Tuning a minibinder against a cytochrome b5 heme-binding domain protein

The target was a cytochrome b5 heme-binding domain-containing protein from leotiomyceta.

Target sequence: MAETGYIEEPKRFAPKDPPKLNPPRDEPIRVEDLAKCDGTDSSYPTYVAIMGTVFDVSSNTAYSPKNPYNVFAGRDASRALAQSSLKPEDCRPEWQDLPEKEKGVLKDWYTFFSKRYNIVGKVQL

Starting binder: QSEILREIAENMSPAQLRFLLNVIKKAKSPEDAEKAIKMFFIMLGADPKTIRELVKFIMEMIERARQ

A model of the two together, with the target as the first chain:
Amino acid sequence: MAETGYIEEPKRFAPKDPPKLNPPRDEPIRVEDLAKCDGTDSSYPTYVAIMGTVFDVSSNTAYSPKNPYNVFAGRDASRALAQSSLKPEDCRPEWQDLPEKEKGVLKDWYTFFSKRYNIVGKVQL
Amino acid sequence: QSEILREIAENMSPAQLRFLLNVIKKAKSPEDAEKAIKMFFIMLGADPKTIRELVKFIMEMIERARQ
Repeated sequence: MAETGYIEEPKRFAPKDPPKLNPPRDEPIRVEDLAKCDGTDSSYPTYVAIMGTVFDVSSNTAYSPKNPYNVFAGRDASRALAQSSLKPEDCRPEWQDLPEKEKGVLKDWYTFFSKRYNIVGKVQL
Repeated sequence: QSEILREIAENMSPAQLRFLLNVIKKAKSPEDAEKAIKMFFIMLGADPKTIRELVKFIMEMIERARQ
């Protein structure tokens, strides 16, 4: 079922039904291996990590090199998404010290990603 | 015009809208803003026709706000 608390599926911006996704994987992914998945090398998928979960975003060109949201590729975007930031220095895993409003923003993004992208693992700290 | 504003309000979460507004605020030029807005809706999964309409509308709003 959709995790729909505050968010209705956009009528024009996304498919009404969620894409068919693979079962989530929980394999550990080292930070240095995540970093290879930044869209710059076609032999690697493009990954974004959110709240420690690694999503395969290869299907979306917004994360490709030269596009503004590539800043998240190969990184943990948790703090950046919570703060609505495109600054590379904000692409950090530490989010739990943030105000509740920003934590809510982050959780909404997590829900959005989980409905659209395959989960391929967990970041190994 | 007013239909597009309604569609934005009805189809974007508060988190998505906050992100878009901050992207616009931080853009260095109109060209950078336009690309960031386009890629934002690509990120959301919008179809090409919808993207063209929204980008045009939002860029017009930005220009009017600077007058």

Every structure and binding outcome here was computed, not measured.

The first mutant combined Q16F and A36Y. Per the model, binding moved downward relative to the starting design, which remained the template, the best design so far. Binder F16 kept the glutamine's contact with target W109 and added F112, while Y36 reached target P68. Binder M39 lost target A62, but the contacts did not clearly explain the decline.

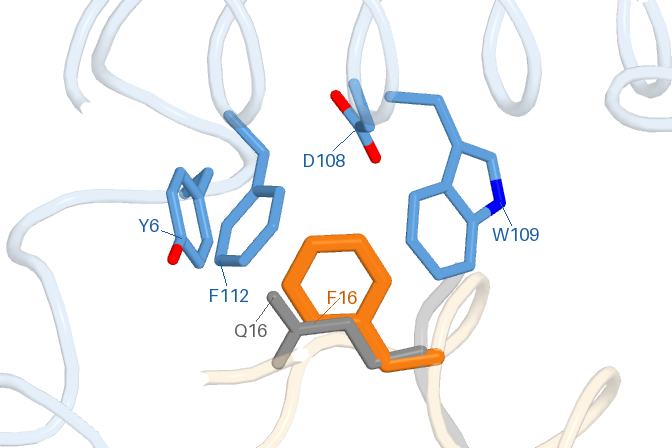
Q16F near target W109 and F112, with the old side chain gray, the new one orange and target residues blue. The close-ups each come from a single predicted structure, whose polar contacts are dashed; the discussion ignores those that don't recur across predictions.

In this model, N11H with D47E appeared to leave the binder no better or worse at binding. H11 kept target F13 but let go of P10, and position 47, which had only grazed target R12, had little to lose. The template stayed.

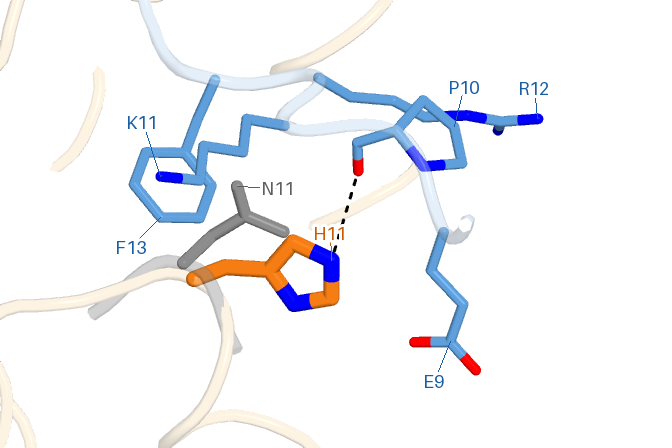
N11H beside target P10, R12 and F13.

For N11K with V23W, the prediction was greatly weakened binding, and both were dropped. N11 had rested against target P10 and F13, while V23 had skimmed target Y69 and L86. The mutant could not be placed reliably, leaving the cause open.

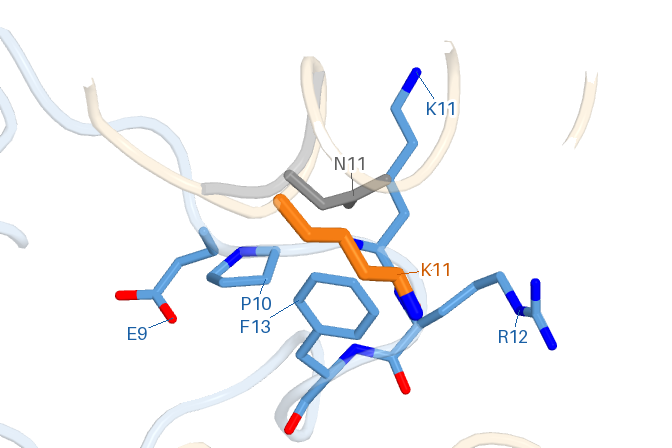
N11K laid onto the template's pose, near target P10, R12 and F13.

As a result of A15E and L54M, predicted affinity decreased, and the template stood. The binder shifted to another pose, trading A15's contact with target V105 for a salt bridge from E15 to target K115. M54, like the leucine, touched target F13. A charged side chain may have fitted poorly against the nonpolar valine.

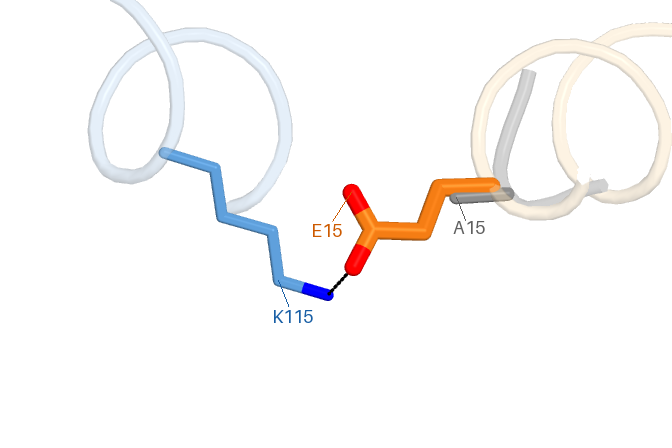
A15E and target K115, with the old binder laid onto the new pose.

Modelled binding after A36M and A46D moved neither up nor down appreciably, so neither was kept. M36 reached target P68. D46 formed a salt bridge with target R12, but binder E7 lost its own, and position 46's backbone hydrogen bond to target F13 disappeared. The gains and losses may have cancelled.

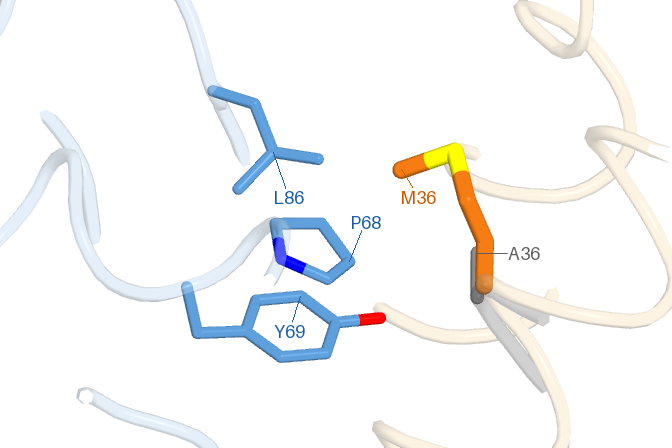
A36M near target P68, Y69 and L86.

N11L with I42N appeared to leave the binder far worse at binding in the model, and the pair was discarded. L11 made only glancing contact with target R12 and F13, which also lost their contacts with binder E7 and M12, respectively. N42 preserved the backbone hydrogen bond to target N60. The visible damage lay around the first helix, though either substitution could have caused it.

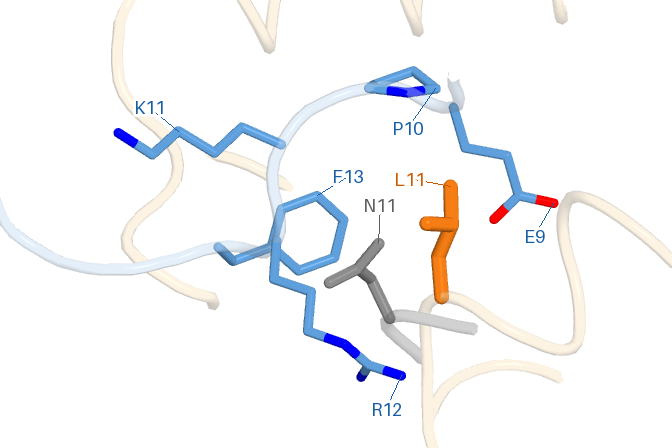
N11L alongside target P10, R12 and F13.

For A36I with L44A, the computed verdict was much weaker binding, leaving the template unchanged. I36 gained target P68, but A44 lost target W109 while keeping F112. Binder E7 and F19 also lost target R12 and L86, respectively. Alanine was plausibly too short to cover the aromatic surface that leucine had occupied.

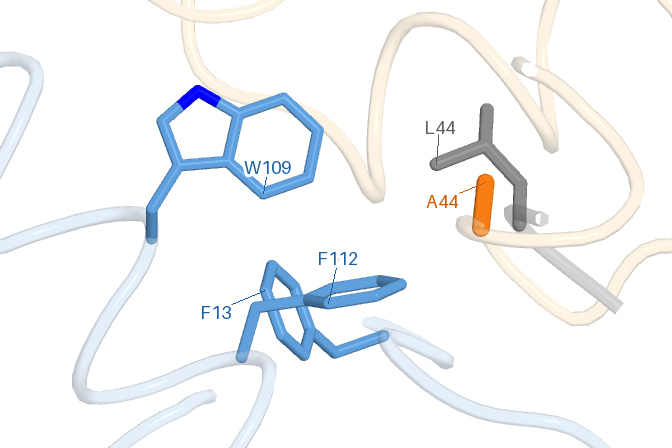
L44A among target F13, W109 and F112.

With E7D and A36Y, predicted affinity roughly held, and so did the template. The shorter D7 preserved the salt bridge to target R12 and added F13, while Y36 again met target P68. This hinted that Q16F had been the first mutant's liability, unless E7D was masking a cost of the tyrosine.

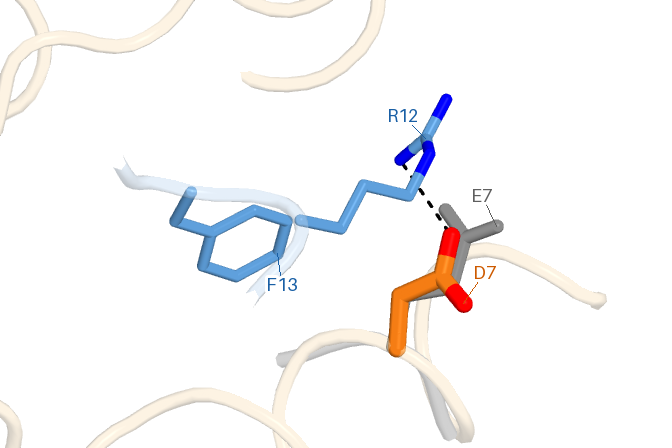
E7D next to target R12 and F13.

Per the model, binding after A15G and L44V moved downward, and neither was retained. G15 exchanged contact with target V105 for a backbone hydrogen bond to D108. V44 touched target F13, W109 and F112 but lost the backbone hydrogen bond to R116. Both new residues favor helices less than those they replaced, which may have contributed.

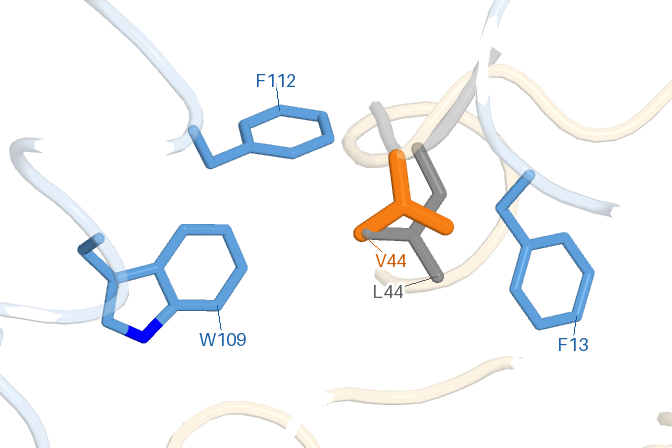
L44V with target F13, W109 and F112.

In this model, N22R with M39Y appeared to leave the binder better at binding, and this mutant became the template. Where N22 had hydrogen-bonded to the backbone of target S84, the longer R22 lay against S84 and bonded to the backbone of Q83. Y39 kept methionine's contacts with target A62, N67, P68 and Y69 and added T61. A broad ring plausibly suited that proline and tyrosine surface, although the credit belonged to the pair.

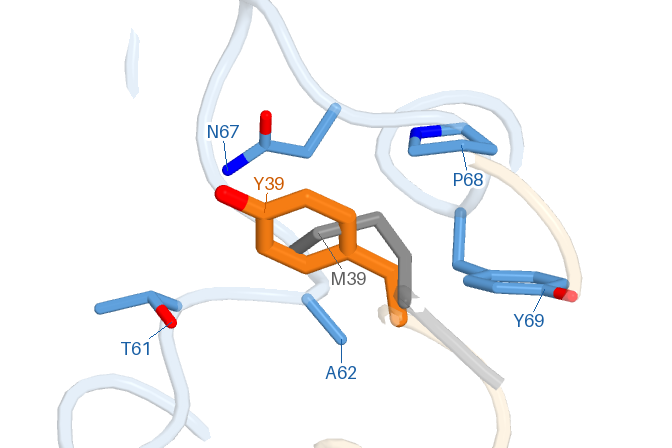
M39Y against target T61, A62, N67, P68 and Y69.

For R18A with F19L, the prediction was essentially unchanged binding, so the new template stayed. A18 removed a positive charge near target K101. L19 kept target S84, L86 and W109 but lost Y69 and F72, while binder V23 picked up Y69. Reduced repulsion or repacking may have made up for the missing ring.

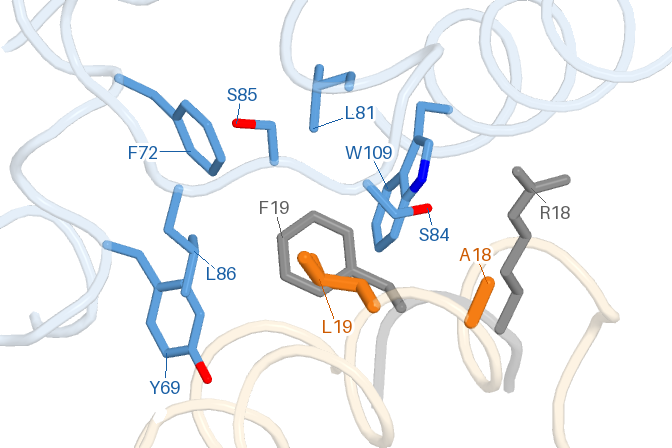
F19L and R18A near target Y69, F72, S84, L86 and W109.

As a result of K35T and I42S, modelled affinity decreased, and both were set aside. T35 still touched target P68 but lacked lysine's hydrogen bond to the K66 backbone, probably for want of reach. S42 lost the backbone hydrogen bond to target N60, and binder Y39 slipped off target T61.

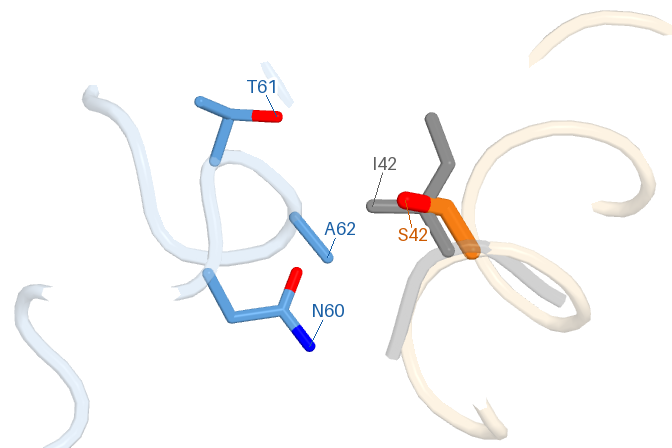
I42S beside target N60, T61 and A62.

Computed binding after E10M and F19L stayed about level, and the template was kept. Position 10 had no lasting target contact either way. L19 again gave up target Y69 and F72, while binder V23 met Y69 and A15 met target W109. With R18 still present, this suggested that the ring at 19 was dispensable.

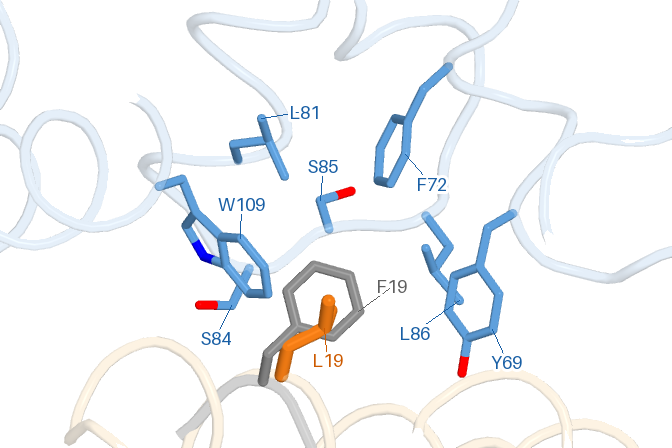
F19L among target Y69, F72, S84, L86 and W109.

F19L with A36V appeared to improve binding in the model, and both entered the template. L19 kept only target S84 and W109, while V36 added target P68 and preserved the backbone hydrogen bond to Y69. Since F19L had been neutral in other pairings, valine was the likelier contributor. Larger residues at 36 had also reached P68 in mutants that did not improve, so that contact alone was no explanation.

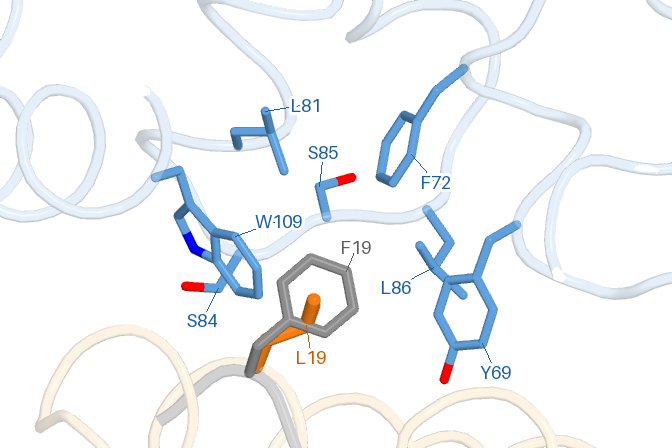
F19L shown with target Y69, F72, S84, L86 and W109.

For M12L with R18A, predicted binding was about the same, and neither was adopted. L12 settled against target F13, which methionine had only brushed. A18 removed the like charge near target K101 but also arginine's hydrogen bond and packing with S84, possibly an even trade.

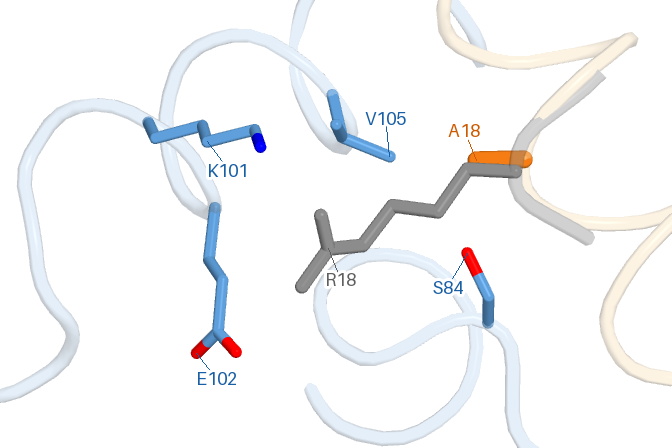
R18A near target S84, K101 and V105.

Following E10I and Y39L, expected affinity decreased sharply, and the template stood. No dependable bound structure emerged. E10 had made no stable target contact, whereas Y39 had covered target A62, N67, P68 and Y69, making the lost tyrosine the stronger suspect.

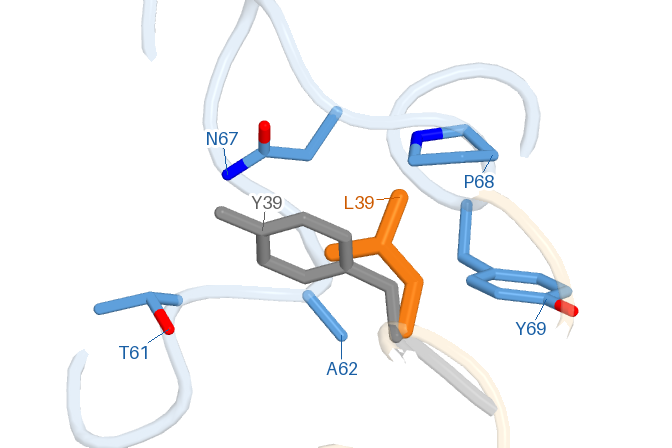
Y39L laid onto the template's pose, by target A62, N67, P68 and Y69.

Per the model, binding after F40W and L44D moved steeply downward, and both were rejected. F40 had touched target Y69, and L44 target W109 and F112. The mutant's placement was too uncertain to read contacts from, but burying a charge among aromatic rings is costly, and tryptophan may have crowded its site.

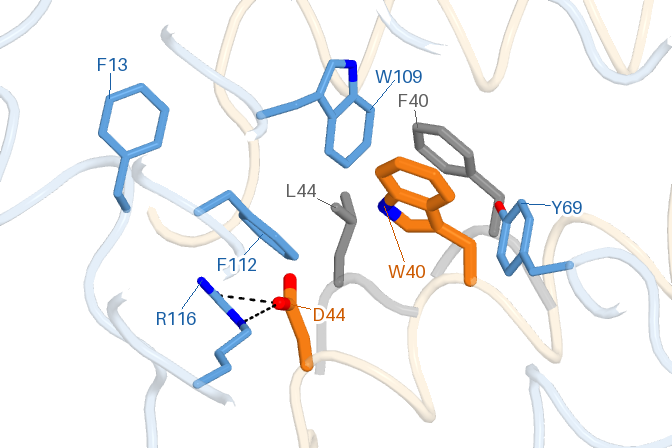
L44D and F40W with target F13, Y69, W109, F112 and R116.

In this model, M12V with E63R appeared to leave the binder better at binding, and both were kept. V12 sat against target F13, as binder F41 now did again, and binder S13 regained a hydrogen bond to target D108. Position 63 had no consistent target contact before or after. Valine may have settled its loop, but L12 had also reached F13 without a gain, and a charge effect from R63 remained possible.

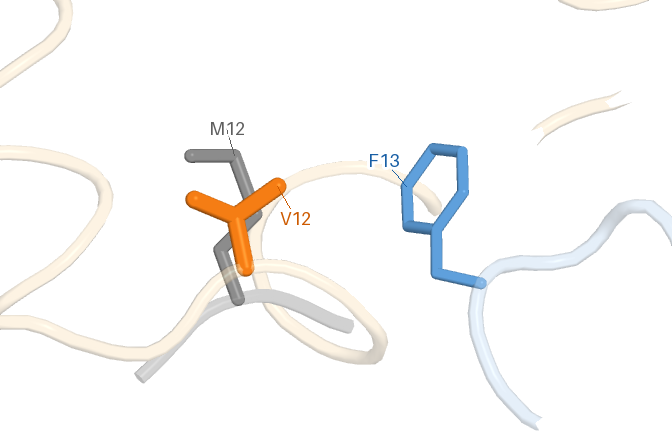
M12V beside target F13.

That mutant was the best overall, predicted to bind far better than the start and with a confidently modelled interface. It carried M12V, F19L, N22R, A36V, M39Y and E63R.

Final binder: QSEILREIAENVSPAQLRLLLRVIKKAKSPEDAEKVIKYFFIMLGADPKTIRELVKFIMEMIRRARQ

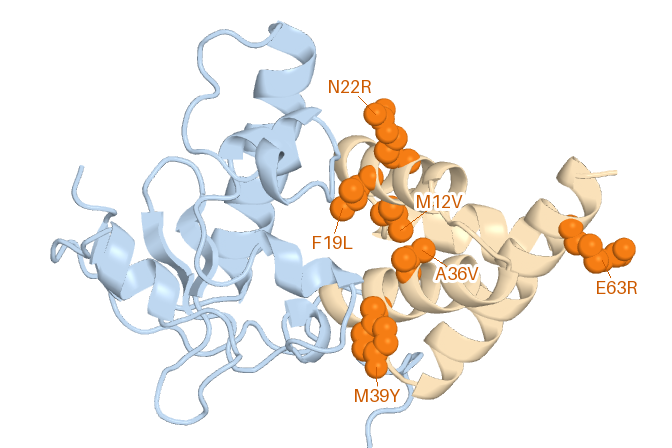
The final complex, with the target pale blue, the binder pale orange and side chains that differ from the start as orange spheres.

The predictions favored well-fitted, largely nonpolar cover for the target's aromatic residues. Around target P68 and Y69, that meant tyrosine at binder position 39 and a compact valine at 36, supported by F40 and M43. Target W109 and F112 were covered by binder Q16, L19, M43 and L44, with leucine sufficient at 19. Target F13 gathered binder V12, F41, A46, T50 and L54. Polar contacts completed the interface: an acidic residue at 7 for target R12, serine at 13 for target D108, and lysine at 35 for the backbone of target K66. Binder R22 arrived in an improved mutant but held no steady contact in the final complex.

The predictions disfavored mutants that shrank or charged binder L44, put leucine at 39, made I42 polar, shortened K35, swapped A15 for glycine or glutamate, or put lysine or leucine at 11. Mutants with added aromatic bulk at 16, 23 or 40 also fared worse. Because the substitutions came in pairs, each of these preferences remained an inference.